The starting design was an antibody Fv, with heavy (HC) and light (LC) variable domains, modelled against 6-pyruvoyl tetrahydrobiopterin synthase from Dictyostelium discoideum. No binder was made or assayed; all structures and binding effects were predicted. Residues are numbered sequentially along each chain, and those without an HC or LC label belong to the target.

Target: MSRTVILTRREVFSSSHRLYSDKLSLEENKKIYGKCINSHGHNYVLEVSIKGAVKEDIGMFMNITELKEILKEKVMDKLDHKNLENDVPELKGIVTTTENLSIFIWDQLFPSLKDFLYEVKILETENNFVVYRGE

Starting design: VH: QVQLVQSGAEVKKPGASVKVSCKGSGYTFSNWLVHWVRQAPGQRLEWIGEIYAHTGEKKYNQKFKGRVTLTVDISASTAYMELSSLRSEDTAVYYCARIPNFKPNNIWGQGTLVTVSS VL: DVVMTQSPLSLPVTPGEPASISCRSSQSLPKLSFVSSLNWYLQKPGQSPQLLIYGISNRASGVPDRFSGSGSGTDFTLKISRVEAEDVGVYYCMQPSFNSYTFGQGTKVEIK

Predicted complex (target, then binder):
Amino acid sequence: MSRTVILTRREVFSSSHRLYSDKLSLEENKKIYGKCINSHGHNYVLEVSIKGAVKEDIGMFMNITELKEILKEKVMDKLDHKNLENDVPELKGIVTTTENLSIFIWDQLFPSLKDFLYEVKILETENNFVVYRGE
Amino acid sequence: QVQLVQSGAEVKKPGASVKVSCKGSGYTFSNWLVHWVRQAPGQRLEWIGEIYAHTGEKKYNQKFKGRVTLTVDISASTAYMELSSLRSEDTAVYYCARIPNFKPNNIWGQGTLVTVSS
Amino acid sequence: DVVMTQSPLSLPVTPGEPASISCRSSQSLPKLSFVSSLNWYLQKPGQSPQLLIYGISNRASGVPDRFSGSGSGTDFTLKISRVEAEDVGVYYCMQPSFNSYTFGQGTKVEIK
């Protein structure tokens, strides 16, 4: 009988952005987003969790080096040291809230991690984070 | 319950195109990775490709690259496979499927017979 | 491309007796990957394929425990401990590795 675990990989990336909706007037944007309408940056902490059964003959669930490489290709190389509006074409037309970033990262990972993907967690600051589980 | 329901049988002439639909129900559409597989008469199953419903990201079997197009209509919860420049050897039953890696359940559509004849 | 070779291609059986189907890959299949290593499918007459075994040895939902899978590397086996009349059909192995899904030729199991 195999046991199920959740394995988490943590990465940090740094990006600049602003919060602005093309669907709102300038006045509405200022009211909703306040100072975040201006360019600013974060050191985001990303935690990607996968869930699966431990393989008894090996004592492991999954190759953590493969997880690291997928995160690098699908997320880190696209977002780290980037401006989210100007340098990341896949985010065009999306307000780059932490919520929308969590969904974007999920979508970048799912074709590779498939039904093992359990959770994407992003810390925007030490005290504020978003969790997305693909719902 | 989770289901994949395909469009009906088609008869086509060589050189034409066919578009087979696959409508999903019973789970969240955005997590839908749809595979396409065909089976010619008396032949083995052959993987055509896959598409991720939420983003439209796709992968093709190299054999079909250039002739096959996979698409999704999110609002209709429907995946499509279009095969162009049809030949008689494209006569087959075409299946859509969700093939899990970790979970114990697996769902295939009922199949769509495509017949290519003069 | 990875080639999957099944043996035998035809397997006449008597109900109540065991059956064994071999599947060999042209390349070693990984055990630790984000894709399943090897799956087994049954296609009953007139039906879509249905999953029997995933990840070499895990039975799919509703599959009786008379079905078992084993193997590693390039050599894999599906066993039916006691064949029943409802087990007739064509059995396929499939590997999802190497950016492609490939199936074996199929093994037709039928009652003698």
């Amino acid at each position: 009988m195999s046991r199920t675990v959740i394995l988490t990989r943590r990465e940090v990336f740094s990006s600049s952005h602003r919060l602005y909706s093309d669907k709102l007037s300038l006045e509405e944007n200022k009211k909703i987003y306040g100072k975040c309408i201006n360019s600013h940056g974060h050191n985001y902490v990303l935690e990607v969790s996968i869930k699966g059964a431990v393989k008894e003959d090996i004592g492991m669930f999954m190759n953590i080096t493969e997880l690291k490489e997928i995160l690098k290709e699908k997320v880190m190389d696209k977002l780290d040291h980037k401006n989210l509006e100007n340098d990341v074409p896949e985010l065009k037309g999306i307000v780059t809230t932490t919520e929308n970033l969590s969904i974007f990262i999920w979508d970048q990972l799912f074709p590779s991690l498939k039904d093992f993907l359990y959770e994407v967690k992003i810390l925007e600051t030490e005290n504020n984070f978003v969790v997305y589980r693909g719902e | 319950q989770v289901q994949l329901v395909q469009s009906g049988a088609e008869v086509k002439k060589p050189g034409a195109s066919v578009k087979v639909s696959c409508k999903g129900s019973g789970y969240t559409f955005s997590n839908w990775l749809v595979h396409w597989v065909r089976q010619a008469p008396g032949q083995r199953l052959e993987w055509i490709g896959e598409i991720y419903a939420h983003t439209g990201e796709k992968k093709y079997n190299q054999k079909f690259k250039g002739r096959v197009t996979l698409t999704v209509d999110i609002s209709a919860s429907t995946a499509y496979m279009e095969l162009s420049s049809l030949r008689s050897e494209d006569t087959a039953v075409y299946y859509c499927a969700r093939i899990p890696n970790f979970k114990p359940n697996n769902i295939w559509g009922q199949g769509t017979l495509v017949t290519v004849s003069s | 491309d990875v080639v999957m070779t099944q043996s035998p291609l035809s397997l006449p059986v008597t109900p109540g007796e065991p059956a064994s189907i071999s599947c060999r890959s042209s390349q070693s299949l990984p055990k630790l990957s984000f894709v399943s290593s090897l799956n087994w499918y049954l296609q009953k007459p007139g039906q879509s394929p249905q999953l029997l075994i995933y990840g070499i040895s895990n039975r799919a939902s509703g599959v009786p425990d008379r079905f078992s899978g084993s193997g590693s590397g390039t050599d894999f086996t599906l066993k039916i401990s006691r064949v029943e009349a409802e087990d007739v059909g064509v059995y396929y192995c499939m590997q999802p590795s190497f950016n492609s899904y490939t199936f074996g030729q199929g093994t037709k199991v039928e009652i003698k």

In CDR-H2, HC Tyr52 hydrogen-bonded to Asp107 and lay against Phe110 and Pro111, while HC Glu50 formed a salt bridge with Lys114. The CDR-H3 backbone, from HC Asn101 to HC Lys103, hydrogen-bonded to Asp115. In CDR-L1, LC Lys31 paired with Asp57, and LC Phe34 sat in a largely hydrophobic patch that included Met62, Ile70, Leu113 and Phe116. Each variant was compared with its parent sequence, the best design up to that point.

According to the prediction, the LC Leu32Ala variant bound about as well as the parent sequence, which was retained. The leucine had touched Lys55, Ile58, Met60, Met62 and Asn63, whereas alanine made only a backbone-to-backbone hydrogen bond with Asn63. New salt bridges, from LC Lys31 to Glu66 and HC Glu57 to Lys74, may have offset the lost packing.

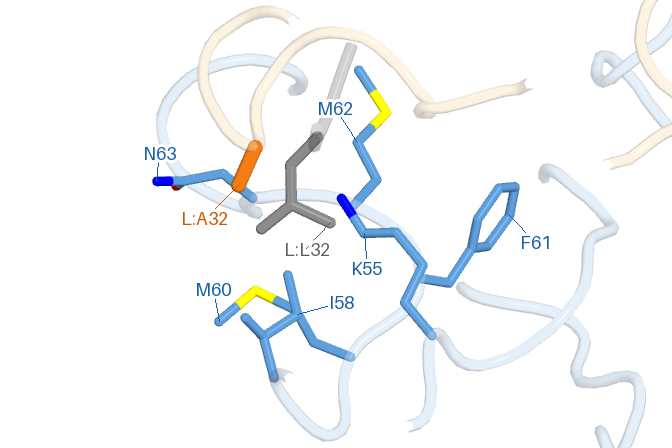
LC Leu32Ala near Lys55, Ile58, Met62 and Asn63, with the old side chain in gray, the new one in orange and target residues in blue. The close-ups each come from a single predicted structure, whose polar contacts are dashed; the text goes by what most predictions agree on, which may be fewer bonds.

Binding was computed for HC His54Lys, which neither helped nor hurt appreciably and was not kept. A hydrogen bond from this CDR-H2 position to Asp107 became a salt bridge, with packing preserved. One polar contact apparently substituted for another at little net gain.

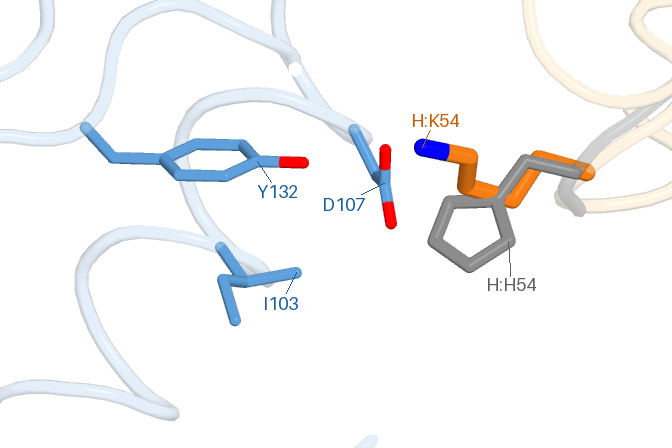
HC His54Lys with target Ile103, Asp107 and Tyr132.

The model indicated that combining HC His54Lys, HC Asn101Tyr and LC Lys31Glu left the interface about as strong as before. HC Lys54 again paired with Asp107 and also hydrogen-bonded to Tyr132. HC Tyr101 kept the asparagine's backbone bond to Asp115 and its contact with Phe116. LC Glu31 faced Asp57 with a like charge but gained a backbone hydrogen bond to Lys55. The set was not carried forward.

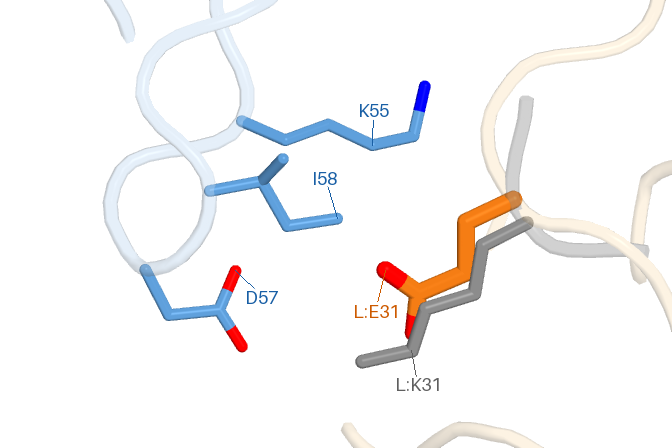
LC Lys31Glu, one mutation of this variant, with Lys55, Asp57 and Ile58.

The variant carrying HC Pro100Asn, LC Leu32Arg and LC Val35Trp was predicted to bind far worse than the parent sequence and was discarded. HC Pro100 and LC Val35 had only grazed Asp115 and Lys114, respectively, while LC Leu32 had rested on a partly hydrophobic surface. The variant could not be placed reliably on the target. Added loop flexibility, charge or bulk could each have contributed.

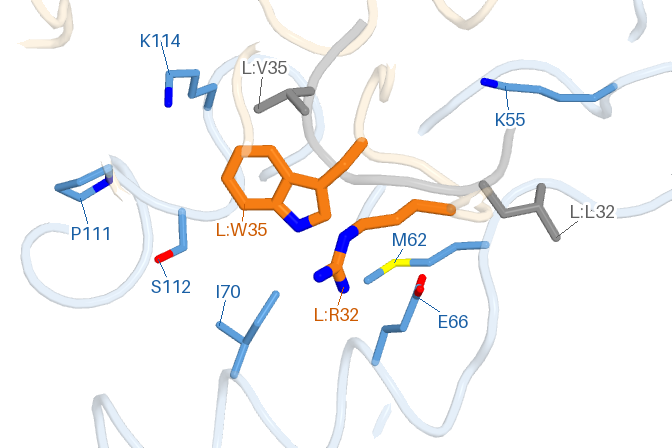
LC Leu32Arg and LC Val35Trp with Lys55, Met62, Glu66 and Lys114.

When HC Lys103His was evaluated, predicted binding was essentially unchanged, and the parent sequence stood. Histidine still lay against Asp115, although the backbone hydrogen bond from this CDR-H3 position disappeared. Neither that bond nor the lysine's charge seemed essential.

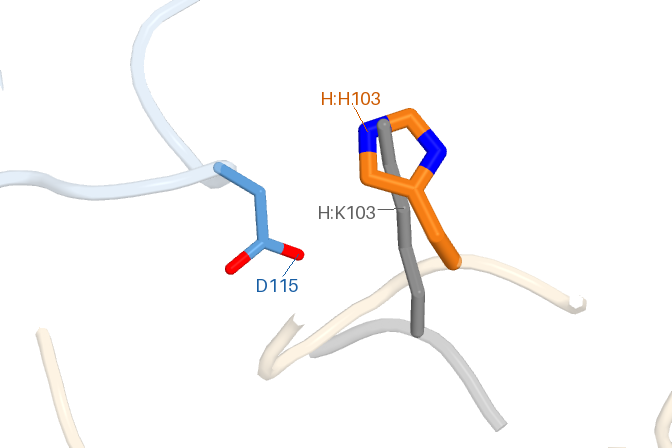
HC Lys103His beside target Asp115.

In the model, HC Tyr52Trp, HC Asn101Glu and LC Val35Arg together greatly weakened the interface and were rejected. No dependable binding geometry emerged, so new contacts could not be assigned. The mutations removed the tyrosine that had bonded to Asp107, put an acid at a position facing Asp115 and put a base at one near Lys114. Any of these might have been unfavorable.

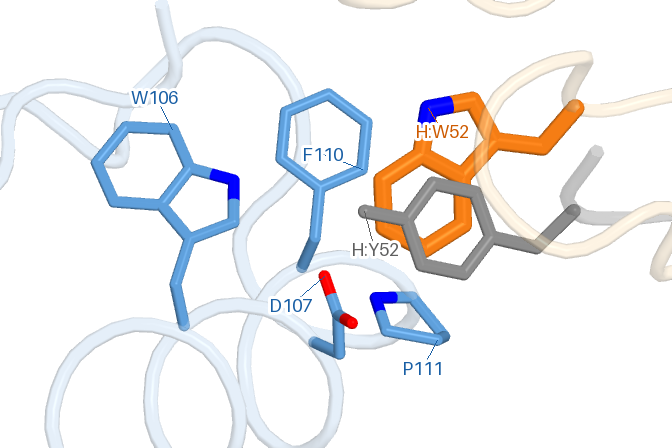
HC Tyr52Trp, one mutation of this variant, with Trp106, Asp107, Phe110 and Pro111.

The HC Glu57Asp variant was predicted to bind much like the parent sequence and was not adopted. Glutamate had rested against Pro111, which the shorter aspartate scarcely reached. This CDR-H2 contact therefore appeared to contribute little.

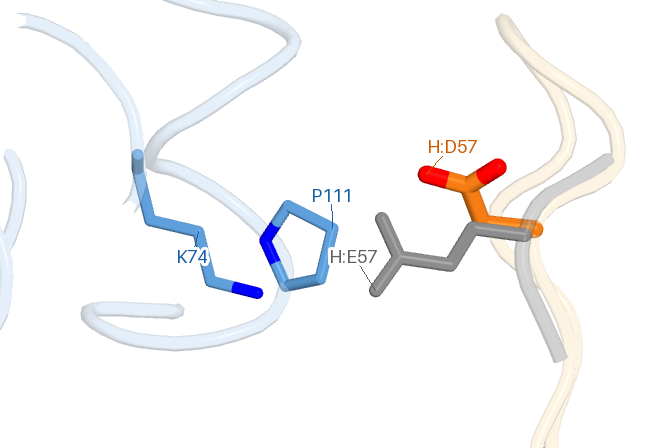
HC Glu57Asp with target Lys74 and Pro111.

Binding was modelled for HC Phe102Tyr with LC Phe34Met, which together made little difference and were not retained. HC Tyr102 kept the backbone bond to Asp115 and the contacts with Gly52 and Phe116, exchanging Lys51 for Ala53. LC Met34 still touched Met62, Leu113 and Phe116, but not Ile50, Glu66, Leu67 or Ile70. In this pairing, a flexible nonpolar side chain seemed an adequate replacement for the ring.

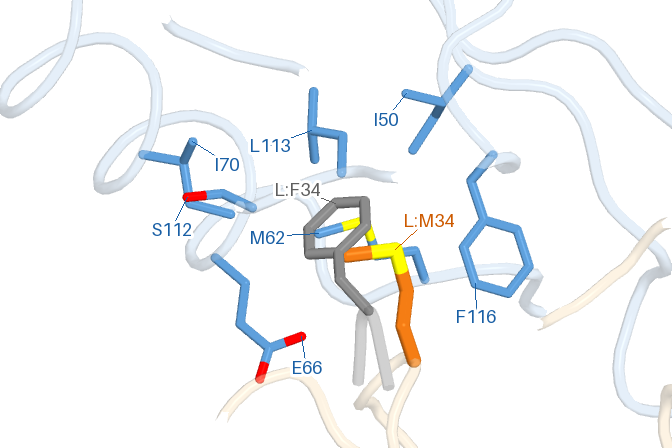
LC Phe34Met among Ile50, Met62, Ile70, Leu113 and Phe116.

The model suggested that LC Lys31Glu alone left the strength of the interface largely intact, and the parent sequence was unchanged. The salt bridge with Asp57 gave way to two neighboring acids, but contact with Ile58 persisted and the backbone bonded to Lys55. Tolerance of a charge reversal implied that the original ion pair was worth little or was readily compensated.

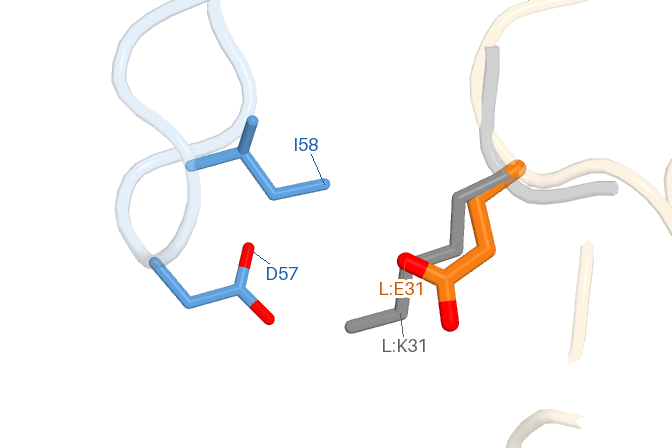
LC Lys31Glu with target Asp57 and Ile58.

According to the prediction, the LC Phe34Pro variant bound worse than the parent sequence, and it was dropped. Of the phenylalanine's partners, proline reached only Met62 and Leu113, missing the Phe116 contact that methionine had preserved. Proline was probably too short to cover the patch and may also have constrained the CDR-L1 backbone.

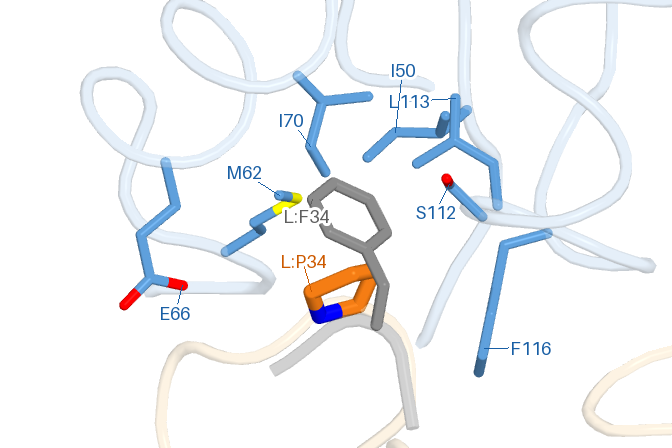
LC Phe34Pro among Ile50, Met62, Ile70, Leu113 and Phe116.

Binding was computed for LC Val35Ala with LC Phe98Glu, a pair that helped and entered the parent sequence. LC Val35 had brushed Lys114, whereas alanine made no consistent contact. In CDR-L3, LC Phe98 had lacked a stable partner, and glutamate came marginally into contact with Lys114. An acid near this lysine, or less crowding in CDR-L1, may have been favorable, but neither mutation was tested alone.

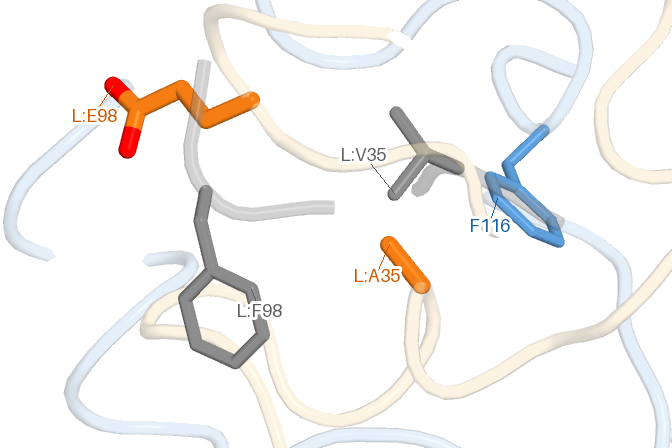
LC Phe98Glu and LC Val35Ala with target Phe116, the old binder superimposed on the new pose.

The model indicated that HC Tyr52Trp alone severely weakened the interface, so tyrosine was kept. Tryptophan still lay against Asp107, Phe110 and Pro111 but made no hydrogen bond to Asp107. Among other shifts, HC Thr55 lost contact with Asp107 and HC Asn31 lost its bond to the Gly134 backbone. The site seemed to require the tyrosine's hydroxyl, its smaller ring or both. This mutation might also have sufficed to explain the earlier triple variant that contained it.

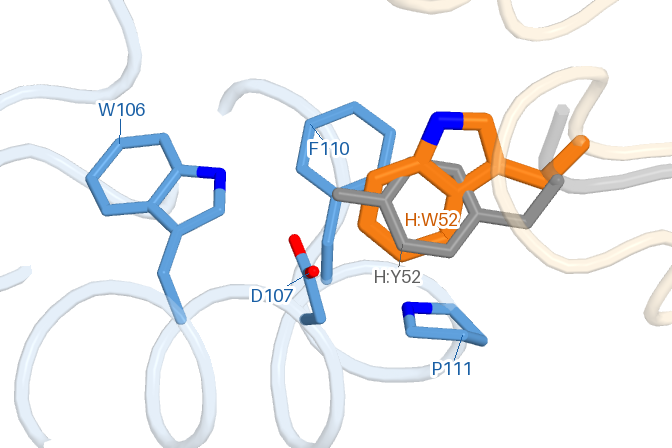
HC Tyr52Trp with Trp106, Asp107, Phe110 and Pro111.

The LC Ser97Gly variant was predicted to bind better than the parent sequence and replaced it. Serine had made no persistent contact, and glycine only skimmed Lys114, so the contacts did not explain the gain. Glycine's backbone freedom may have let CDR-L3 settle more favorably.

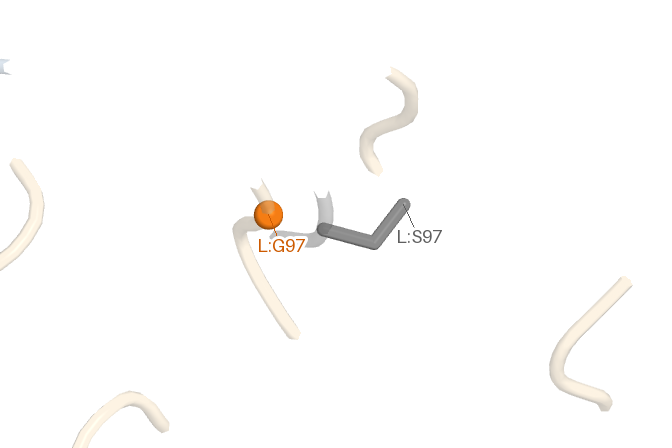
LC Ser97Gly, with no target residue close enough to be drawn.

Evaluated together, HC Tyr52Lys, LC Ala35Gln and LC Ser37Phe sharply reduced predicted binding and were discarded. The complex could not be modelled with confidence. Losing the tyrosine's ring and its bond to Asp107 was a plausible cause. However, both LC positions, previously in faint contact with Phe61 and Phe116, respectively, also gained bulk.

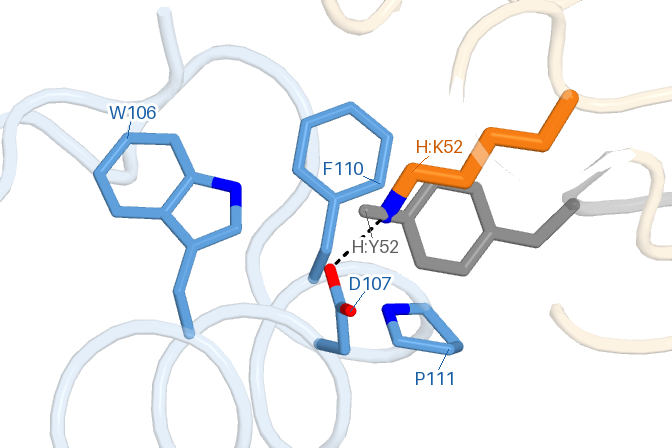
HC Tyr52Lys with Trp106, Asp107, Phe110 and Pro111.

In the model, HC Ser30Ala, HC Phe102Thr and LC Pro30Ala jointly strengthened the interface, and all were carried forward. HC Thr102 gave up Gly52 and Ala53, kept Phe116 and the backbone bond to Asp115, and added a side-chain hydrogen bond to Asp115, as suits a hydroxyl beside a carboxylate. LC Pro30 had grazed Glu66, whereas LC Ala30 rested on Asp57, and the backbones of LC Ser33 and LC Phe34 gained bonds to Lys55. Neither residue at HC position 30 engaged the target steadily. The new bonds may have outweighed losses such as that between LC Glu98 and Ser112, but individual contributions were unresolved.

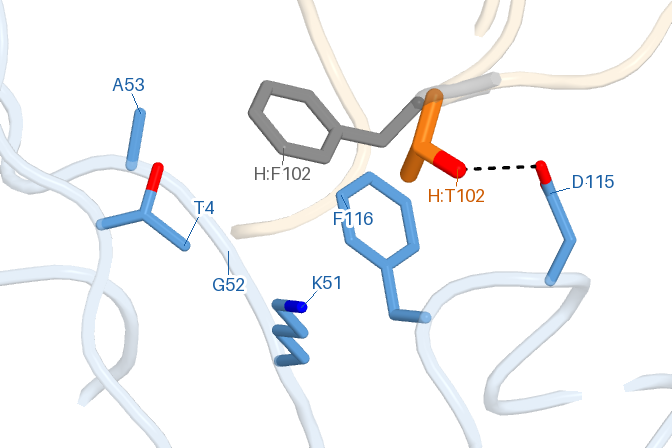
HC Phe102Thr with Gly52, Ala53, Asp115 and Phe116.

According to the prediction, the HC Ala53Pro variant bound better than the parent sequence, and the mutation was kept. Neither residue made stable contact with the target, so the effect was presumably indirect. Proline may have stiffened CDR-H2 next to HC Tyr52.

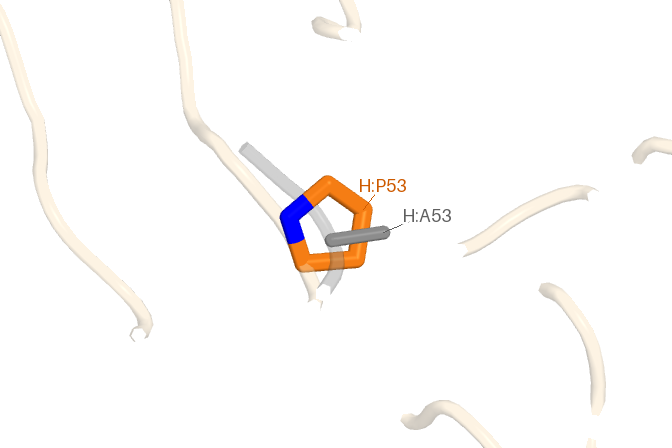
HC Ala53Pro, with no target residue near enough to be shown.

This last variant was the best overall, with a confidently modelled interface and far better predicted binding than the starting design. It carried HC Ser30Ala, HC Ala53Pro, HC Phe102Thr, LC Pro30Ala, LC Val35Ala, LC Ser97Gly and LC Phe98Glu.

Final design: VH: QVQLVQSGAEVKKPGASVKVSCKGSGYTFANWLVHWVRQAPGQRLEWIGEIYPHTGEKKYNQKFKGRVTLTVDISASTAYMELSSLRSEDTAVYYCARIPNTKPNNIWGQGTLVTVSS VL: DVVMTQSPLSLPVTPGEPASISCRSSQSLAKLSFASSLNWYLQKPGQSPQLLIYGISNRASGVPDRFSGSGSGTDFTLKISRVEAEDVGVYYCMQPGENSYTFGQGTKVEIK

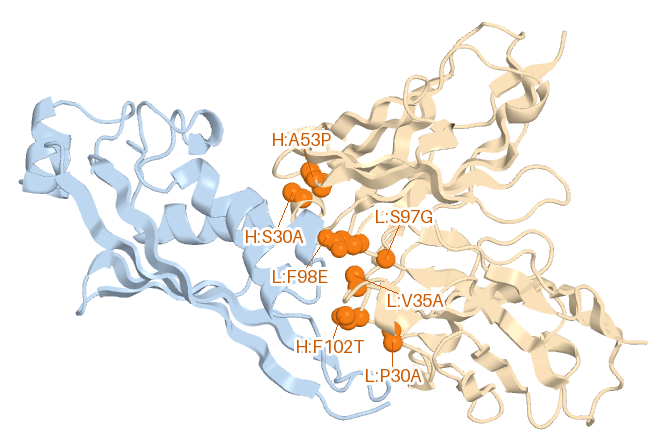
The final complex, with the target in pale blue, the binder in pale orange and side chains that differ from the start as orange spheres.

Overall, the predictions favored a binder centered on the target stretch from Asp107 to Phe116. The clearest preferences were tyrosine at HC position 52, bonded to Asp107 and lying against Phe110 and Pro111, and a sizeable nonpolar side chain at LC position 34, reaching Met62, Leu113 and Phe116. The best design also held Asp115 through the CDR-H3 backbone and the hydroxyl of HC Thr102, and Lys114 through HC Glu50, which was never varied. Around these contacts, the predictions favored HC Pro53, LC Gly97 and, within combinations, LC Ala30, LC Ala35 and LC Glu98. They were largely indifferent to the single mutations at HC positions 54, 57 and 103 and LC positions 31 and 32. They argued against replacing HC Tyr52, even with tryptophan, and against proline at LC position 34. Larger residues at LC position 35 were also suspect, although these were tried only alongside other mutations.